# Side-chain substitutions in a minibinder against methyltransferase H

A binder at this site on ribosomal RNA large subunit methyltransferase H, from Eubacteriaceae, faces a mixed surface. Nonpolar side chains such as phenylalanine, leucine and methionine lie close to charged ones, so covering the former risks stripping water from the latter. All structures and binding effects described here were computed, and none was measured.

Target sequence: MNITLLTIEKINKPFIKKGIQEYNKRLSRYCKIKHITLKKIEDIHKNIKNNSYIILVNPKGEMMSSERLGSNIKKMGVQGKSDIVFLIADKEVLDGKEDMHLALTSMEMDSELMLLTLYEQIYRAFTLINNLPYHK

Starting 64-residue binder: SELKEFIKLTQEFKETGDEEIKRKAIEAANKIVRDGDKKLDKEEDEKIVIALMRLADILYEVLN

Modelled complex:
Amino acid sequence: MNITLLTIEKINKPFIKKGIQEYNKRLSRYCKIKHITLKKIEDIHKNIKNNSYIILVNPKGEMMSSERLGSNIKKMGVQGKSDIVFLIADKEVLDGKEDMHLALTSMEMDSELMLLTLYEQIYRAFTLINNLPYHK
Amino acid sequence: SELKEFIKLTQEFKETGDEEIKRKAIEAANKIVRDGDKKLDKEEDEKIVIALMRLADILYEVLN
Repeated sequence: MNITLLTIEKINKPFIKKGIQEYNKRLSRYCKIKHITLKKIEDIHKNIKNNSYIILVNPKGEMMSSERLGSNIKKMGVQGKSDIVFLIADKEVLDGKEDMHLALTSMEMDSELMLLTLYEQIYRAFTLINNLPYHK
Repeated sequence: SELKEFIKLTQEFKETGDEEIKRKAIEAANKIVRDGDKKLDKEEDEKIVIALMRLADILYEVLN
């Protein structure tokens, strides 16, 4: 399972980078995960394969539990969709071409905070898929 | 401090599930990130990242 997190804005805060490094370590046993900051919006398509599952992330999406997200990821794997792309961006950047539209909260978040929060949601989803204690 | 207030709000949100306290906690987190130093400060950055990861954890605990 390959997971790519795409952001448009650069990550500038060392404490955010530190948190991302921690989540990458925790997630390494479950998947291959990476974060890419796009140099320009037109480069979105360079990080999306023809069979990629595309999840748009912003506050206008649907909120869902970690269990439901985990179930969706597991279903994608069974269906041979081994490349998942989470894009943190406004809806108009994909012109409705996303397969899923996810909200982490209904409130606006700083883009770096949103990225860190997305890592947490993904990590929680994988621990639930694998029947592991999340908080232990 | 700003971090202490954020930690307090995060704990209050965990205990109550209150939407207004959630809003205040997220606003405090946004401010910490926006105001945060771009220079590495190992001890302070450790405290900040633990607090932010705690809020992220609680957001999905309450949602479930």

Each variant was made from, and compared with, the best design so far, called the incumbent.

## Helix 3 and the preceding loop

The first variant, A56L, enlarged a binder alanine that rested against target T117 and E120 in the middle of helix 3. Predicted binding was essentially unchanged, and the starting design remained the incumbent. Leucine also reached target L116, but contacts lost elsewhere may have offset the added packing.

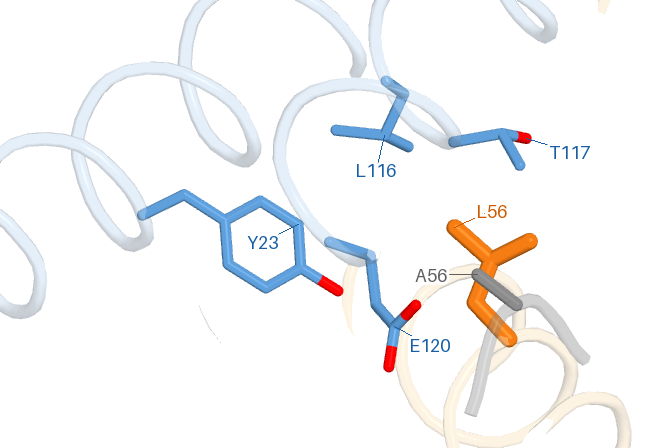
A56L near target Y23, L116, T117 and E120, with the old side chain gray, the new one orange and target residues blue, as in all close-ups. Only one of the repeated predictions is pictured each time, with dashes for its possible hydrogen bonds; the description keeps to bonds found in a majority of the models.

One turn along the helix, L59Y replaced a leucine lying against target T105. This was predicted to impair binding severely. The tyrosine hydrogen-bonded to the backbone of target L104 but gave up the T105 contact, and helix 2 lost some packing. The ring may have been difficult to accommodate there.

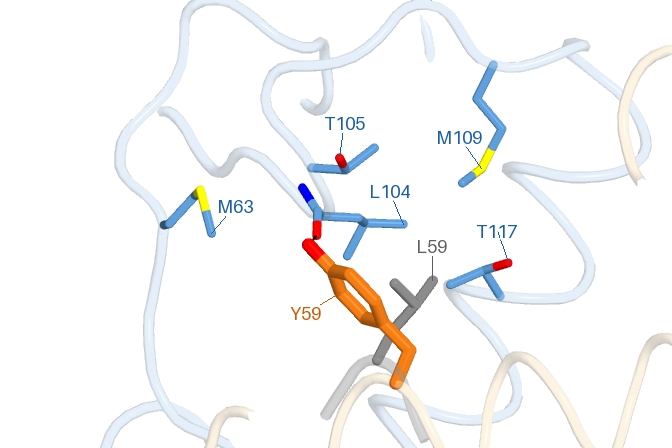
L59Y with target M63, L104, T105, M109 and T117.

D35N and G36Y were introduced together where helix 2 gives way to the loop. D35 had no persistent target contact, while G36 grazed target K13 and F15. The result was a large predicted loss. N35 remained unengaged and Y36 lay against target K13, P14 and F15, but binder V33 lost its backbone hydrogen bond to K13. Either substitution could have distorted the turn.

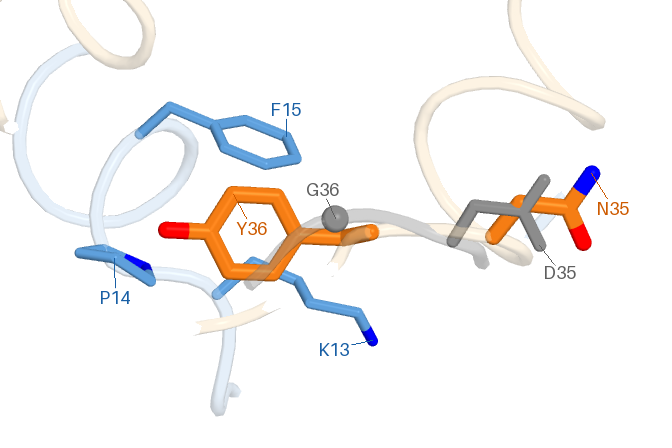
G36Y and D35N with target K13, P14 and F15.

The next variant combined M53E and Y60H in helix 3. M53 had contacted target E22, Y23 and L116, while Y60 lay against T117 and Q121 and hydrogen-bonded to the L104 backbone. The calculation strongly disfavored the pair. E53 formed a salt bridge with target R26, and H60 hydrogen-bonded to S66 and R124. These exposed polar interactions apparently did not compensate for the lost packing and backbone bond.

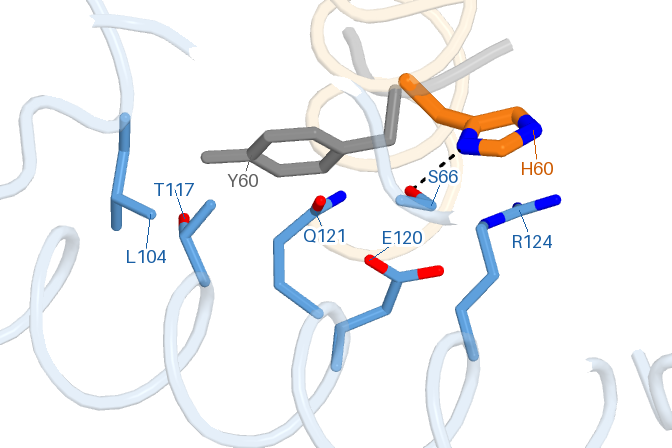
Y60H with target S66, L104, T117, E120, Q121 and R124.

A56G removed the methyl group that met target T117 and E120. It was predicted to diminish binding sharply. Glycine only brushed target E120, Q121 and R124, and probably both left a gap and made helix 3 less stable.

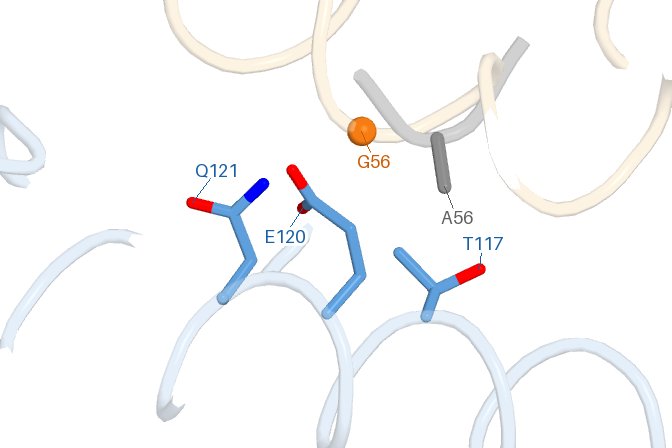
A56G with target T117, E120 and Q121.

## The loop and the surface around target F15

D37S neutralized a loop aspartate that made only glancing contact with target K13, P14 and F15. The substitution was predicted to improve binding, and this variant became the incumbent. Serine was just as peripheral, although binder D45 now reached target P14. The contacts offer little explanation, but the loop may have settled into a better conformation.

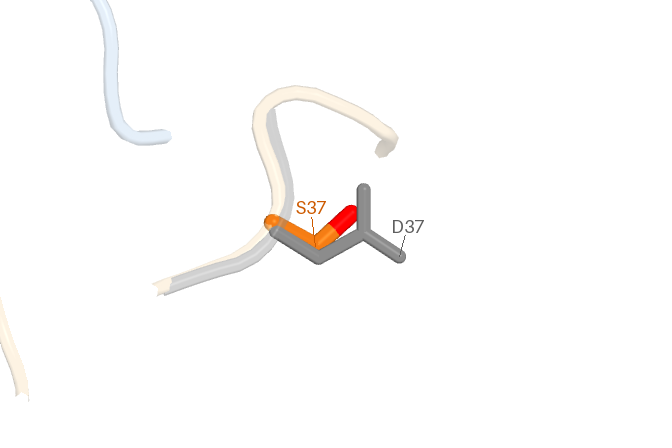
D37S, with no target residue near enough to be drawn.

With S37 in place, D45E lengthened an acidic side chain that rested on target P14 and F15 early in helix 3. The calculation disfavored it. Glutamate kept those contacts and reached target K18 without forming a salt bridge, so its extra flexibility may have been a cost with little return.

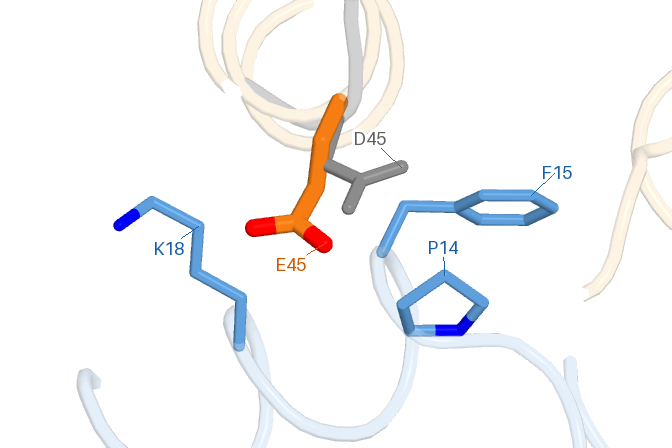
D45E with target P14, F15 and K18.

L52A shortened the helix 3 leucine that spanned target F15 and L116. A large predicted loss followed. Alanine retained only F15, and binder V33 and R34 lost their backbone hydrogen bonds to target K13. Leucine probably filled a hydrophobic space that helped seat both binder helices.

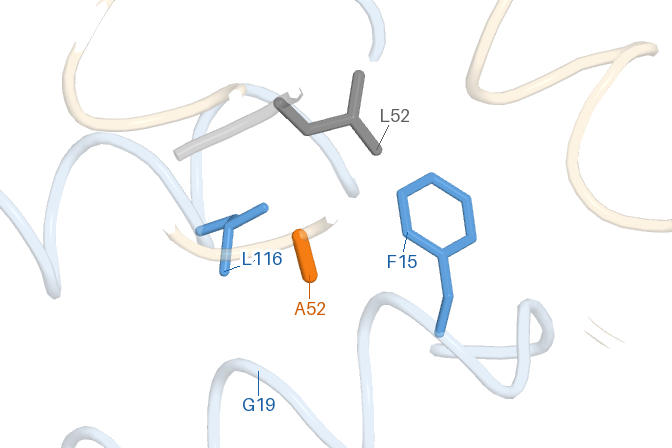
L52A with target F15, G19 and L116, the old binder laid onto the new pose.

V49S put a hydroxyl group where valine had contacted target F15 and K18. Predicted binding stayed about level, and valine was retained. Serine still touched K18 and hydrogen-bonded to the target backbone at F15 and G19, plausibly making up for the reduced nonpolar contact.

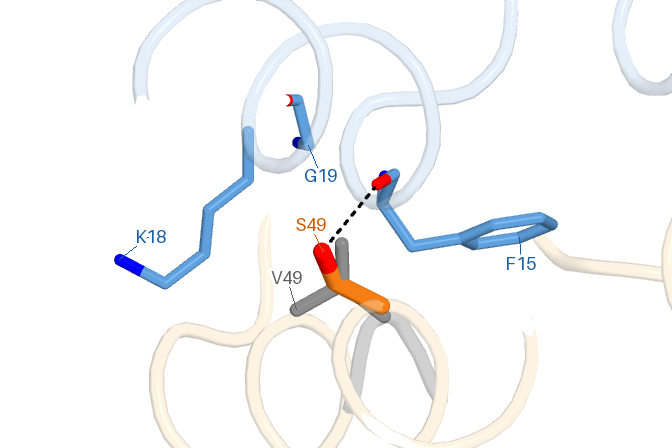
V49S with target F15, K18 and G19.

## The central and far parts of helix 3

S37G and A56Y altered both the loop serine that skimmed target K13, P14 and F15 and the alanine against T117 and E120. Together they were predicted to impair binding greatly. G37 stayed peripheral, Y56 packed only against T117, and binder R34 and G36 lost their backbone hydrogen bonds to target K13. A looser loop, an oversized ring or both could have been responsible.

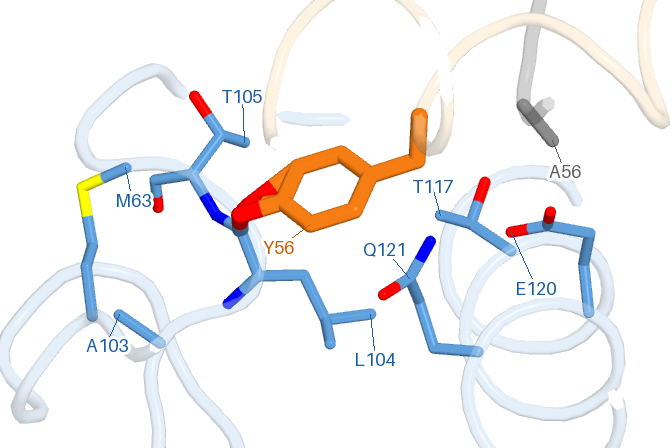
A56Y with target M63, A103, L104, T105, T117, E120 and Q121.

Another variant paired L59Y with Y60S. In the incumbent, L59 lightly touched target T105, M109 and T117, and Y60 lay against Q121 and R124. This combination was strongly disfavored by the calculation. Y59 packed more closely on the leucine's neighbors, but S60 kept only R124, and binder M53 and N64 lost contacts. Moving the ring by one position apparently did not preserve the fit.

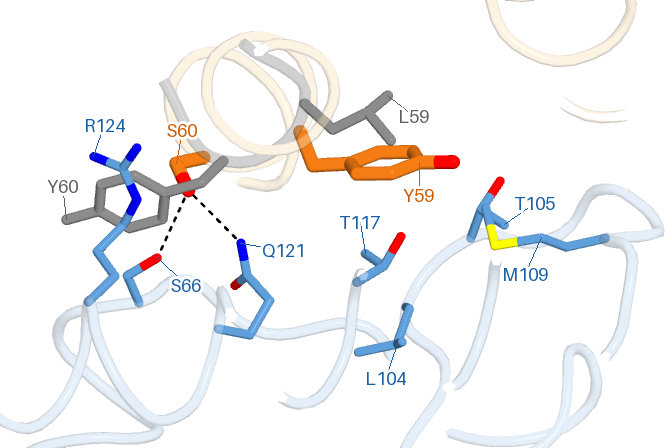
Y60S and L59Y with target S66, L104, T105, M109, T117, Q121 and R124.

G36S was combined with A56L. G36 now made a backbone hydrogen bond to target K13, and A56 still met T117 and E120. There was no clear predicted change, and the incumbent stood. S36 preserved the bond and touched target F15, while L56 reached L116. Binder D57 gained a salt bridge with target K136, but losses elsewhere, including binder M53's contact with L116, may have cancelled these additions.

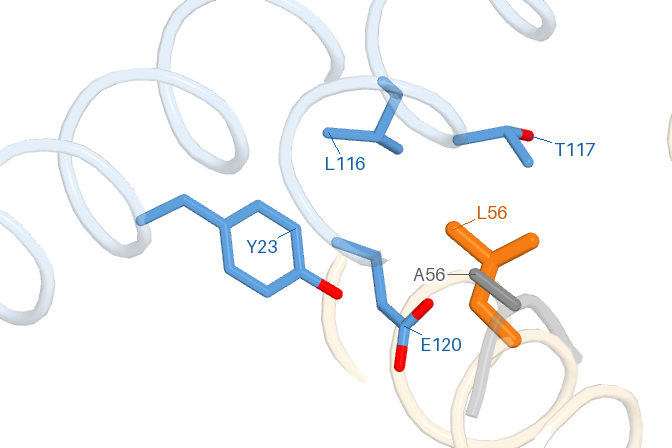
A56L, from the variant containing G36S, with target Y23, L116, T117 and E120.

V49M and A56L enlarged both the valine against target F15 and K18 and the alanine against T117 and E120. The pair was predicted to boost binding, and both joined S37 in the new incumbent. M49 lay along target K18 and G19, L56 reached L116, and binder D57 again paired with target K136. Because A56L had been neutral in other settings, methionine may have tipped the balance, but it was never tested alone.

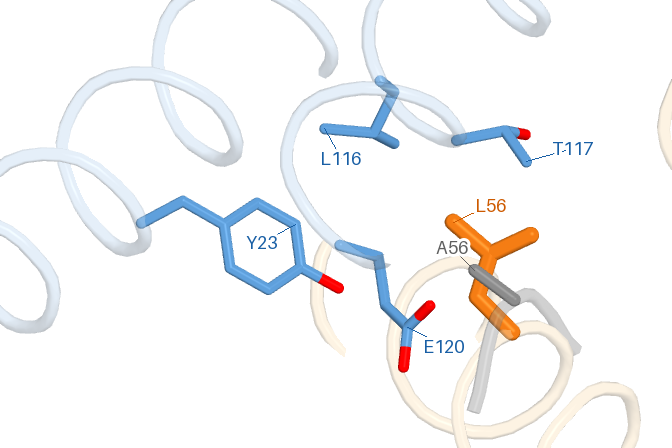
A56L, from the variant containing V49M, with target Y23, L116, T117 and E120.

## Helix 2 and the charged face opposite helix 3

A29Y and D57Q changed a helix 2 alanine that grazed target L113 and a helix 3 aspartate that formed salt bridges with R124 and K136 and touched Y134. The predicted loss was large, and the binder could not be placed reliably. New contacts therefore could not be assigned. Crowding at position 29 and removal of the charge at 57 were both plausible causes.

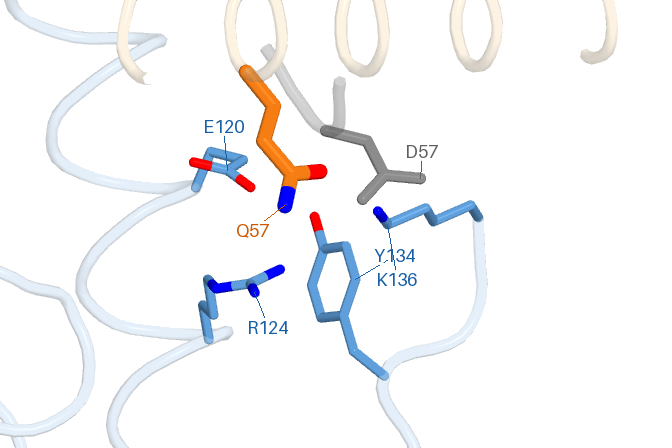
D57Q with target E120, R124, Y134 and K136.

L56E introduced a charge where leucine covered target L116, T117 and E120. It was predicted to diminish binding greatly. The glutamate sat close to the similarly charged E120 and formed a salt bridge with target R124, while binder D57 lost its own bridge to that arginine. Repulsion and lost nonpolar packing probably outweighed an ion pair that merely replaced another.

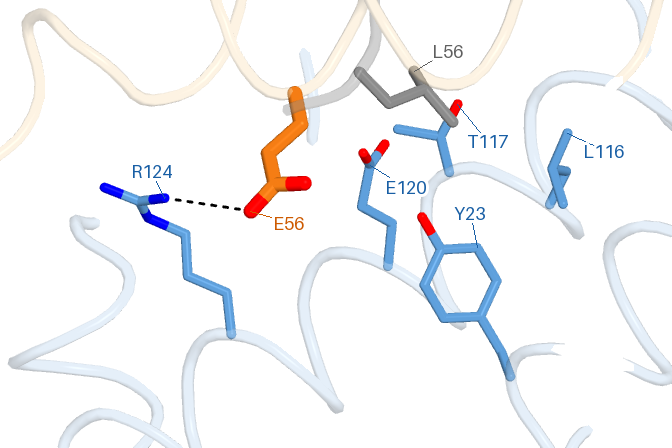
L56E with target Y23, L116, T117, E120 and R124.

I26A and V33A trimmed the nonpolar face of helix 2. I26 had contacted target M107 and M109, while V33 lay among F15, I16, D110 and L113 and made a backbone hydrogen bond to K13. The calculation strongly disfavored this variant and gave no dependable binding arrangement. Lost hydrophobic anchoring was the likely cause, although the separate contributions were unresolved.

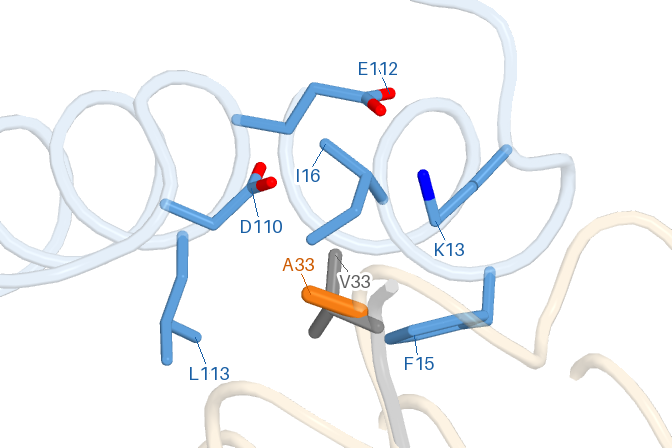
V33A with target K13, F15, I16, D110, E112 and L113.

## What the predictions favor at this site

The best design carried D37S, V49M and A56L. It showed a large predicted gain over the start, with a confidently modelled interface.

Final binder: SELKEFIKLTQEFKETGDEEIKRKAIEAANKIVRDGSKKLDKEEDEKIMIALMRLLDILYEVLN

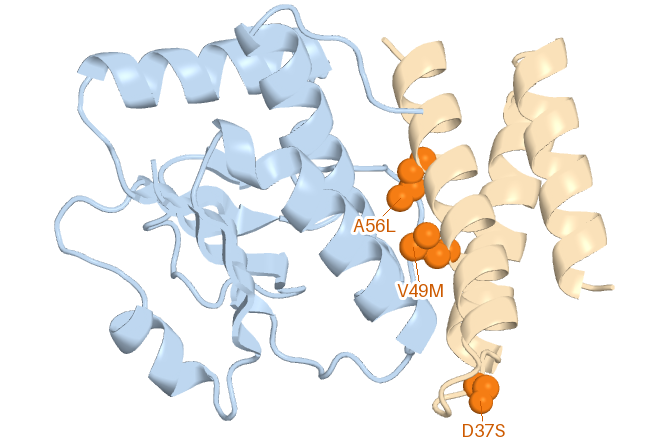
The final complex, with the target pale blue, the binder pale orange and side chains that differ from the start shown as orange spheres.

The predictions favor an aliphatic core, with binder L52 spanning target F15 and L116, and alanine or leucine at 56 against T117 and E120. Position 49 accepts serine or valine, and methionine was favored together with L56. At the edge, the calculations prefer serine to aspartate at 37, aspartate to glutamate at 45, and a loop that preserves backbone hydrogen bonds to target K13.

Evidence from paired substitutions, which is less specific, supports keeping nonpolar I26 and V33 on helix 2, along with M53 and aromatic Y60 on helix 3. It also supports an acidic residue at 57, facing target R124 and K136.

The predictions argue against shortening L52 to alanine, placing glycine or glutamate at 56, or putting tyrosine at 59. Tyrosine at 29, 36 or 56 is also suspect, though each was tested only alongside another substitution. New polar contacts generally did not offset lost packing in the core of this modelled interface.